# Nanobody substitutions against a nuclear transport factor 2 family protein

The target is a nuclear transport factor 2 family protein from a Solirubrobacterales bacterium.

Target sequence: MSGTEIVMPEIGNNSPRQAWLRDFNIAFIEGEIDRTLGFVAEDITWELVGEGTIEGREGMRAWLQSMAGKTARKVEFHHFITHGRTAAVNGSYEMESGSKFEFCDIYEFTSAASDSPIVNYTSYVVRIQKEE

Starting nanobody, numbered sequentially along the chain: QVQLVESGGALVQPGGSLRLSCAASGFTSGPLVVRWYRQAPGKEREWVAGMERLFRLISYEDSVKGRFTISRDDARNTVYLQMNSLKPEDTAVYYCNVISGREYWGQGTQVTVSS

Folding the sequences together gives this model.
Amino acid sequence: MSGTEIVMPEIGNNSPRQAWLRDFNIAFIEGEIDRTLGFVAEDITWELVGEGTIEGREGMRAWLQSMAGKTARKVEFHHFITHGRTAAVNGSYEMESGSKFEFCDIYEFTSAASDSPIVNYTSYVVRIQKEE
Amino acid sequence: QVQLVESGGALVQPGGSLRLSCAASGFTSGPLVVRWYRQAPGKEREWVAGMERLFRLISYEDSVKGRFTISRDDARNTVYLQMNSLKPEDTAVYYCNVISGREYWGQGTQVTVSS
């Protein structure tokens, strides 16, 4: 485990896509590279709005490797919202430096099946508090 | 089309300093991830330093901590590696690596530290 404190909302028993997204996000936060990549399409596009893009599993692998398993001190998930081939997950995280961020991630899957992979992944990340 | 051009490699004496530059062109925003790698003759390429833009993470390989500093100049689309207190074991070809959409590599710049 990476040592990150993770706070999850209650996810309903009959919400398999939400549970799937929970598992994806945990793997992502904990730096489990191969497991994380198993959730995404080979041709995934990951857009960090206002920052740039990452393309394909290999681009995402390179990014995950650059984190070297380091993640936030704490990540708190607020909502998991799913509808057909799309989803939204929002929350907040705090870095070891004390920097705080709010995020909203938008997902598009290859199909409406509850375990189909992510093909478009769009992150809106807003800095809330500076280190001081 | 992204292109990376490293420069600043030279022959220096032990204890000397160099600043490497990596000029990046052909993308619409700064790279999300910038890393420096190095490869000595007959050895595998090894990671040296990295900078991640979204979370402001900066990290270094243990043997260079306190001696090397990675930085960036977004206005010039250039990343730097300031290398101080150079040692013979720092001799290598230094490569810039970025992630901007895809992963890209430069062709490298030679650093030689020789007594």

All structures and binding outcomes here are computed predictions, not measurements.

Trial 1. Phe55Leu with Gly101Asp is probably a wash for predicted binding, so the starting design remains the template. In CDR2, Phe55 rests against the target's Trp63, Met67, Tyr93 and Met95, while Gly101 in CDR3 makes backbone hydrogen bonds with target strand residues Thr53 and Glu55. The variant cannot be placed reliably, so contacts do not explain why the pair is tolerated.

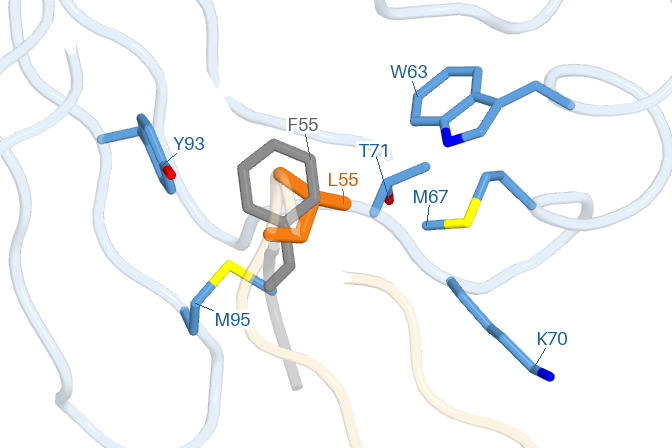
Phe55Leu near target Trp63, Met67, Tyr93 and Met95, with the old side chain gray, the new one orange and target residues blue. These views use one predicted model apiece and draw its polar contacts as dashes; the discussion ignores those that don't recur across predictions.

Trial 2. For Leu32Lys with Phe55Ser, the computed verdict is a loss. Leu32 in CDR1 lies across the target's Leu48 and the strand from Glu51 to Ile54. No dependable pose emerges, but a charge there and a small polar group in place of the Phe55 ring could each sacrifice hydrophobic packing.

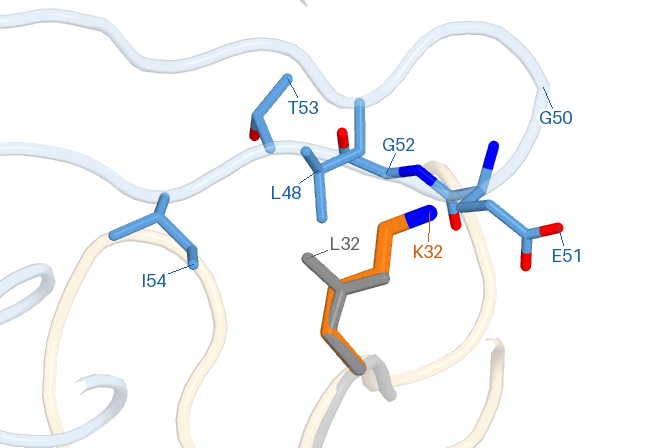
Leu32Lys, laid onto the template's pose, beside target Leu48 and Gly50 to Ile54.

Trial 3. The Ile99Phe, Gly101Arg variant is predicted to bind more weakly than the template. Ile99 in CDR3 sits against Ala62 and Trp63 of the target helix. Both replacements add bulk and might crowd the space between helix and strand, though the pose is uncertain and neither can be singled out.

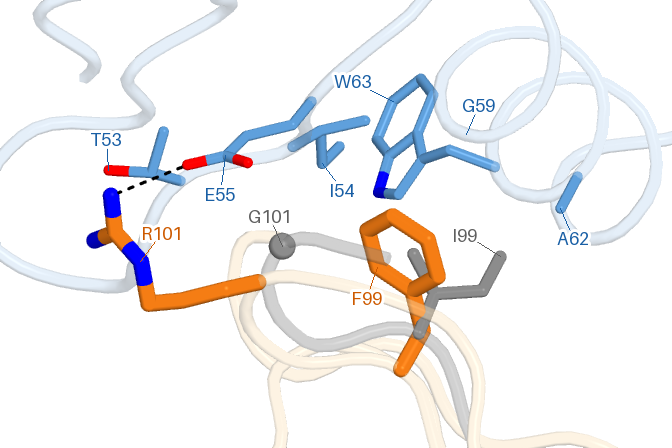
Ile99Phe and Gly101Arg with target Thr53 to Glu55, Gly59, Ala62 and Trp63.

Trial 4. When Leu32Thr and Arg53Ala enter the template, predicted binding declines. Arg53 in CDR2 leans on the target's Glu51 and forms a salt bridge with it, which alanine cannot do. Threonine also offers the strand less nonpolar surface than Leu32. Either could account for the decline, and the modelled placement is too doubtful to say more.

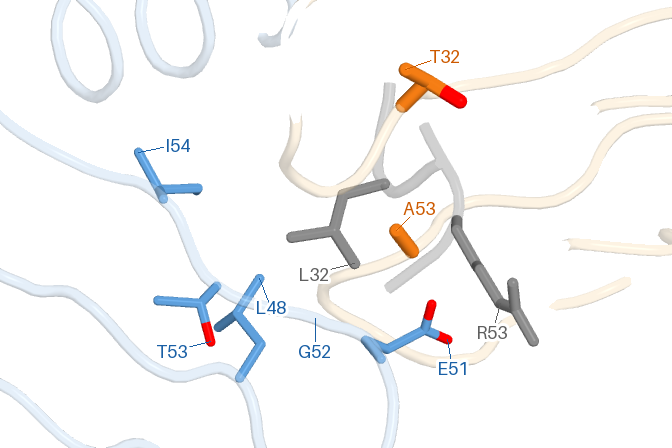
Leu32Thr and Arg53Ala beside target Leu48 and Glu51 to Ile54.

Trial 5. Phe55Lys with Leu57Ala probably impairs modelled binding. Phe55 and its CDR2 neighbour Leu57 both touch the target's Met67 and Met95. The new geometry is unresolved, but putting a charge at one position and trimming the other would plausibly leave these methionines poorly covered.

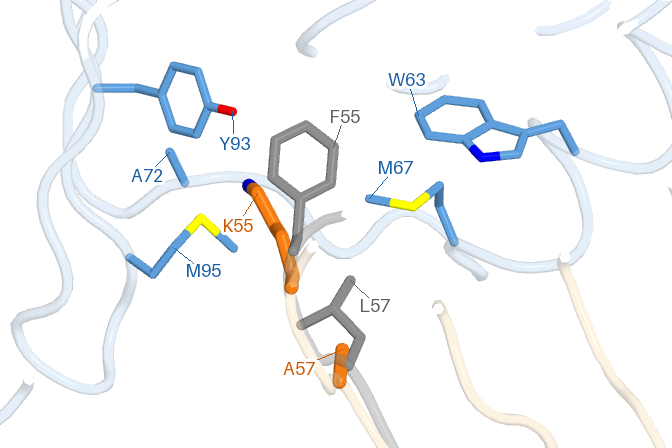
Phe55Lys and Leu57Ala, laid onto the template's pose, near target Trp63, Met67, Tyr93 and Met95.

Trial 6. For Arg35Ser, the computed verdict is a gain, and this becomes the template. Arg35 in CDR1 donates a hydrogen bond to the backbone of target Ala62. Ser35 makes no persistent contact, and binder Leu57 also lets go of Met67. Lost contacts do not explain a gain; perhaps accommodating a long, charged side chain beside the helix costs more than its hydrogen bond returns.

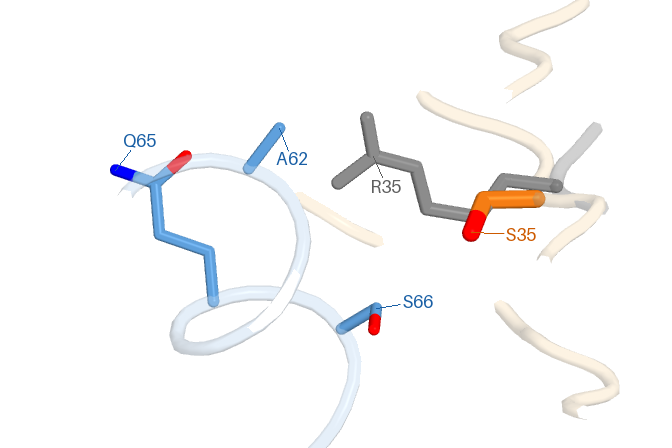
Arg35Ser opposite target Ala62, Gln65 and Ser66.

Trial 7. The Arg56Gly, Gly101Ala variant is predicted to bind far more weakly than the template. Arg56 in CDR2 lies against the target's Arg127, so glycine removes both some packing and a like-charge encounter. Alanine adds a methyl group where the binder's backbone pairs with target Thr53 and Glu55. With no trustworthy pose, the two effects cannot be separated.

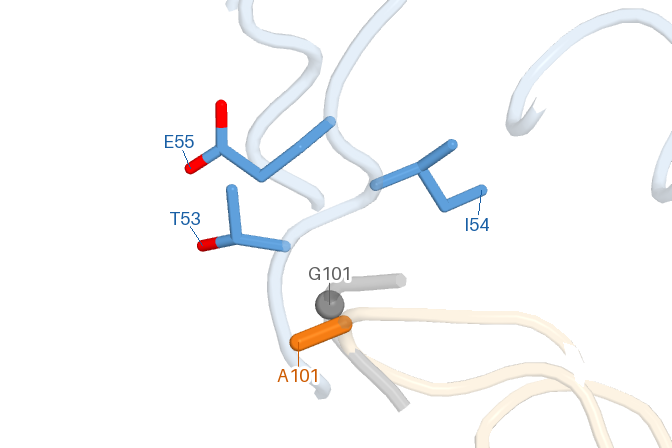
Gly101Ala beside target Thr53, Ile54 and Glu55.

Trial 8. When Leu57Phe is introduced, predicted binding holds steady, and the template is unchanged. Leucine touches only target Met95, whereas the ring also reaches Met67 and Lys70. Binder Tyr37 and Trp47 pick up Gln65, and binder Glu52 picks up Ser66. Meanwhile binder Arg56 leaves Arg127 and Glu103 leaves Ala62, so the changes may roughly cancel.

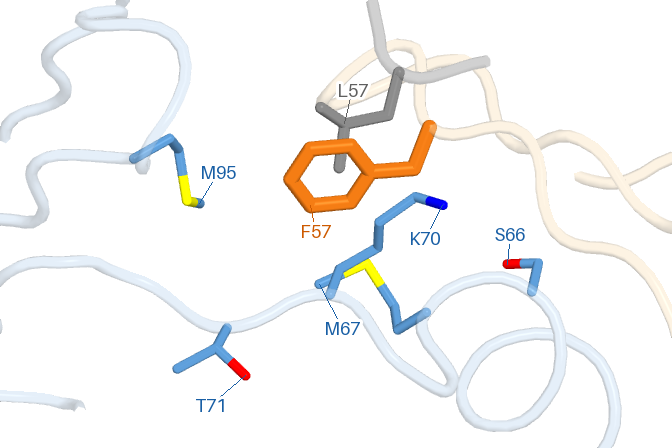
Leu57Phe with target Ser66, Met67, Lys70, Thr71 and Met95.

Trial 9. Leu54Tyr probably impairs modelled binding. Leu54 in CDR2 nestles against Leu48 and Val125 on the target's strands. Tyrosine brings a ring and a hydroxyl to this nonpolar spot, and the hydroxyl may be hard to satisfy, although no reliable pose confirms that.

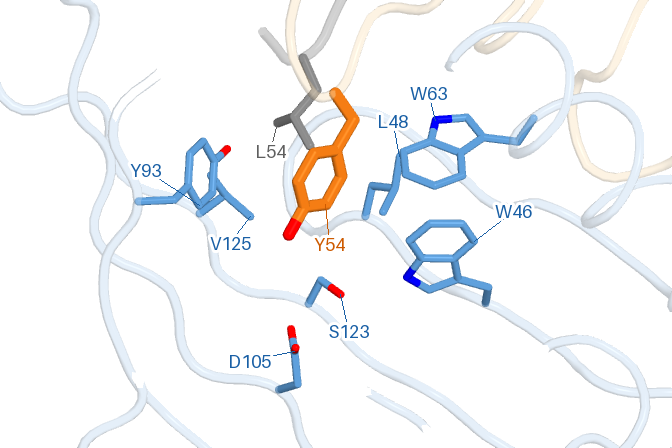
Leu54Tyr among target Trp46, Leu48, Trp63, Tyr93 and Val125.

Trial 10. For Arg56Tyr, the computed verdict is a loss. Tyrosine removes the positive charge next to target Arg127 and could in principle stack on its guanidinium group, but the variant finds no convincing placement. Swapping the charge for an aromatic ring is evidently not enough.

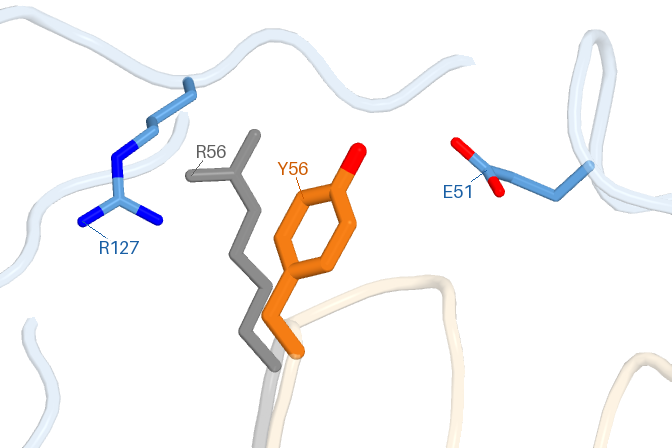
Arg56Tyr near target Glu51 and Arg127.

Trial 11. The Arg56Leu variant is predicted to bind far more weakly than the template. Again the like charge beside target Arg127 is gone, and again the pose is uncertain. A bulky hydrophobic group may suit this polar surrounding poorly, but contacts do not explain the size of the drop.

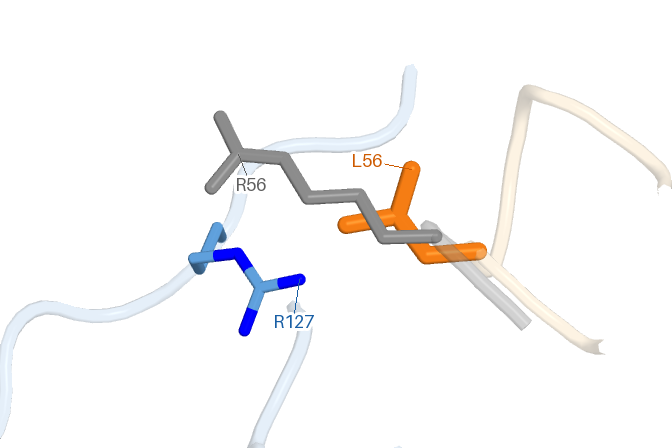
Arg56Leu beside target Arg127.

Trial 12. When Arg53Asn is introduced, predicted binding declines. In this template Arg53 holds target Glu51 through a salt bridge, a hydrogen bond to its backbone and side-chain packing. The variant's pose is undetermined, but asparagine is short and neutral, so lost reach and charge are a likely cause, consistent with Arg53Ala in trial 4.

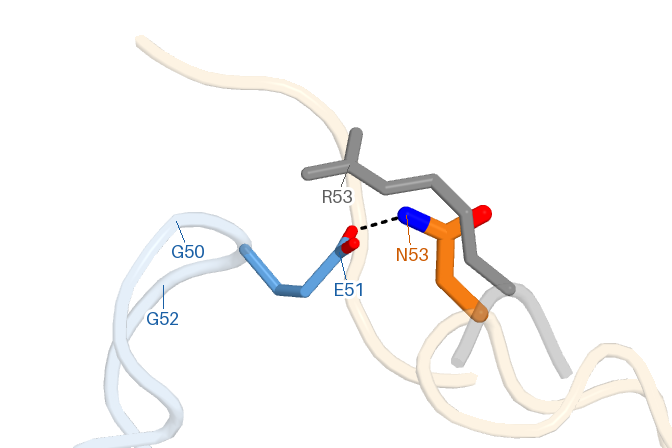
Arg53Asn next to target Gly50, Glu51 and Gly52.

Trial 13. Val33Leu probably impairs modelled binding. Val33 in CDR1 only grazes the target's Trp63 and Ser66, which might suggest room to grow. Yet the leucine variant has no well-defined pose. Its longer side chain may push against the helix, or valine's beta-branching may better support the binder's local structure.

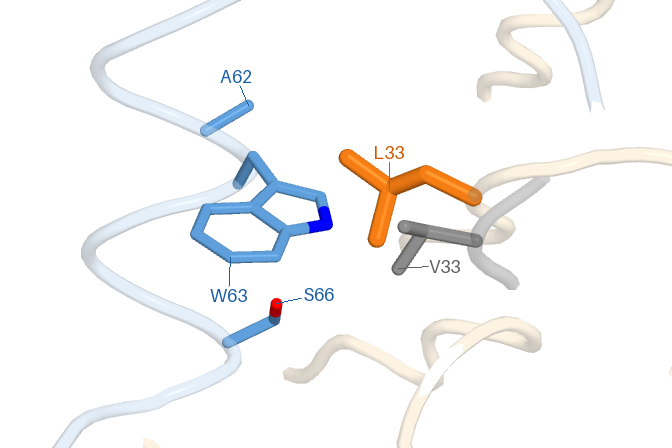
Val33Leu facing target Ala62, Trp63 and Ser66.

Trial 14. For Leu54Phe, the computed verdict is neutral, and the template stays. The ring keeps target Leu48 and Val125 and adds Glu51 and Phe101. Binder Tyr37 and Trp47 gain Gln65 and Leu57 regains Met67, but binder Leu32 loses Leu48 and Glu51, and Glu52 loses Met67. Since phenylalanine is tolerated, tyrosine's difficulty in trial 9 probably lies in its hydroxyl.

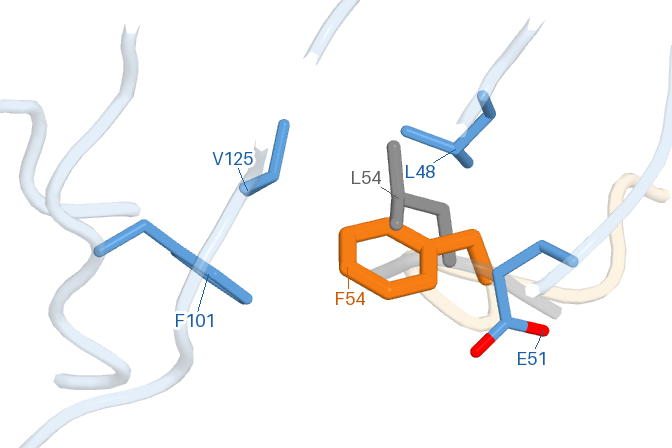
Leu54Phe with target Leu48, Glu51, Phe101 and Val125.

Trial 15. The Ile99Arg variant is predicted to bind far more weakly than the template. Isoleucine gives target Ala62 and Trp63 a compact nonpolar partner. Arginine yields no credible pose, despite the target glutamates nearby. Its length and charge probably fit this site badly, and the enlargement to phenylalanine in trial 3 is also consistent with limited room.

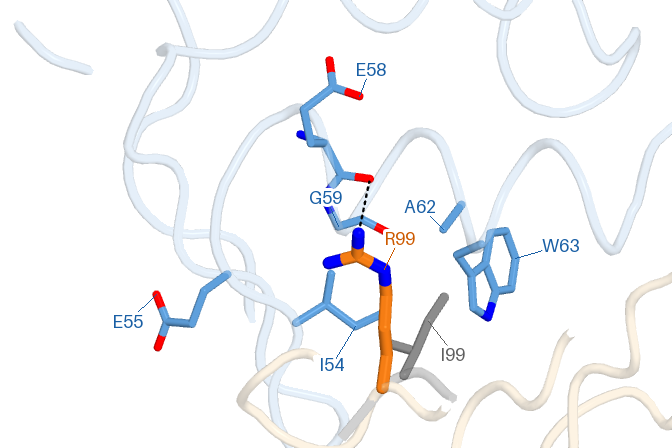
Ile99Arg among target Ile54, Glu55, Glu58, Gly59, Ala62 and Trp63.

Trial 16. When Arg56Gly and Leu57Phe are introduced together, predicted binding improves, and both join the template. Gly56 makes no lasting contact, while Phe57 spans target Met67, Lys70 and Met95. Binder Val33, Trp47 and Glu52 gain contacts along the helix, as Arg53, Leu54 and Glu103 each give up some packing. Leu57Phe alone was neutral, so glycine makes the difference in this background, perhaps by removing the repulsion from Arg127 without the bulk of tyrosine or leucine. That casts suspicion on Gly101Ala in trial 7, although Arg56Gly is never tested alone.

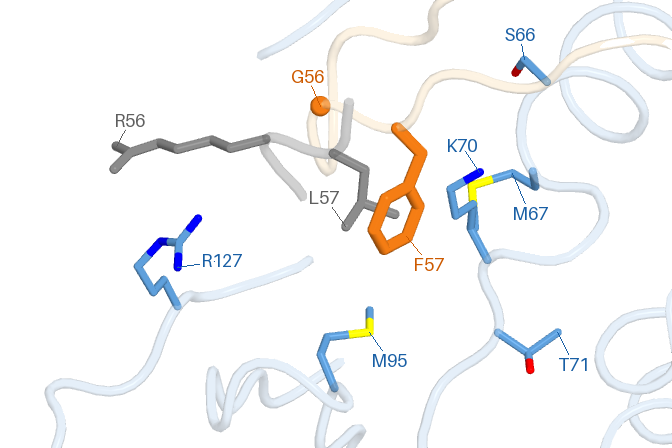
Arg56Gly and Leu57Phe with target Ser66, Met67, Lys70, Met95 and Arg127.

Trial 17. Glu52Asp with Phe57Glu probably impairs modelled binding by a large margin. Binder Glu52 in CDR2 lies along target Trp63, Ser66 and Met67, but the shorter aspartate keeps only Met67. Glu57 retains Met95 and hydrogen-bonds to Ser97, giving up Met67 and Lys70. The pose shifts: binder Leu54 and Ile99 gain packing, but Val33 loses Ala62, Trp47 loses Gln65, and Arg53 loses its hydrogen bond to the Glu51 backbone. Both substitutions reduce coverage of the target's helix end, so either may contribute.

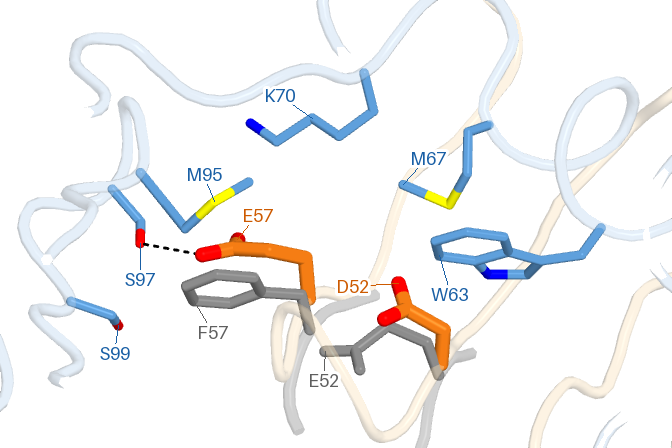
Phe57Glu and Glu52Asp, with the old binder laid onto the new pose, near target Trp63, Met67, Lys70, Met95 and Ser97.

Trial 18. For Ser59Gly with Glu103Met, the computed verdict is a gain, and both are kept. Ser59 in CDR2 touches target Ser66 and hydrogen-bonds to the backbones of Ser66 and Ala68; glycine instead pairs backbone to backbone with Ser66. In CDR3, Glu103 only brushes target Glu58, whereas methionine settles on target Glu58 and Gly59. Binder Ile99 loses Ala62. A closer backbone approach and the removal of an acid beside an acid are both plausible reasons, and neither is isolated.

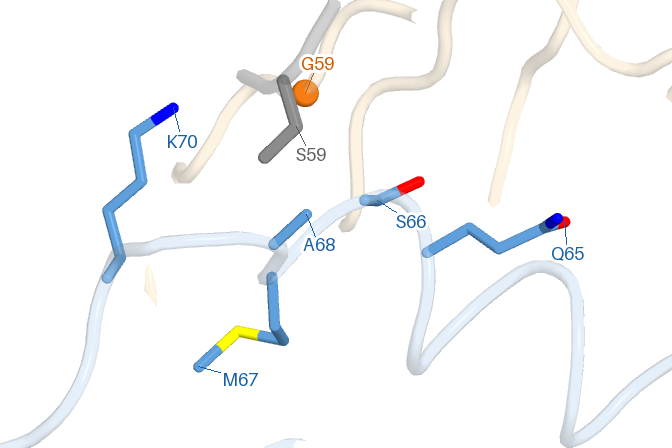
Ser59Gly beside target Gln65 to Ala68 and Lys70.

The best design overall carries Arg35Ser, Arg56Gly, Leu57Phe, Ser59Gly and Glu103Met. It is predicted to bind far better than the starting nanobody, with a confidently modelled interface.

Final sequence: QVQLVESGGALVQPGGSLRLSCAASGFTSGPLVVSWYRQAPGKEREWVAGMERLFGFIGYEDSVKGRFTISRDDARNTVYLQMNSLKPEDTAVYYCNVISGRMYWGQGTQVTVSS

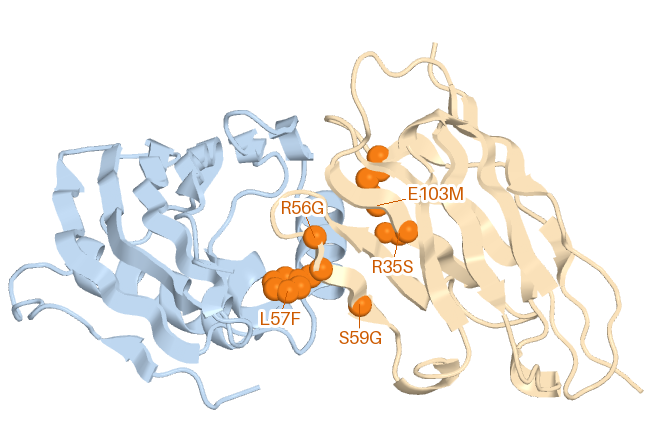
The whole final complex, with the target pale blue, the binder pale orange and side chains that differ from the start as orange spheres.

Against this target, the predictions favor hydrophobic coverage of the patch around Trp63, Met67, Tyr93 and Met95, supplied by binder Phe55 and Phe57, with Glu52 reaching along the helix. They favor compact aliphatic residues at binder positions 32, 33 and 99, and leucine or phenylalanine at 54. The polar anchors are Arg53, paired with target Glu51, and backbone hydrogen bonds from binder Ile58, Gly59 and Gly101 to target Lys70, Ser66 and the Thr53 to Glu55 strand, respectively. Serine is preferred to arginine at 35 and, as parts of pairs, glycine at 56 and 59 and methionine at 103.

The predictions disfavor arginine at 99, tyrosine at 54, leucine at 33, bulky hydrophobic residues at 56 and shortening Arg53. Less certainly, because these come only in pairs, they disfavor lysine or small polar residues at 32 and 55, aspartate at 52, and glutamate or alanine at 57.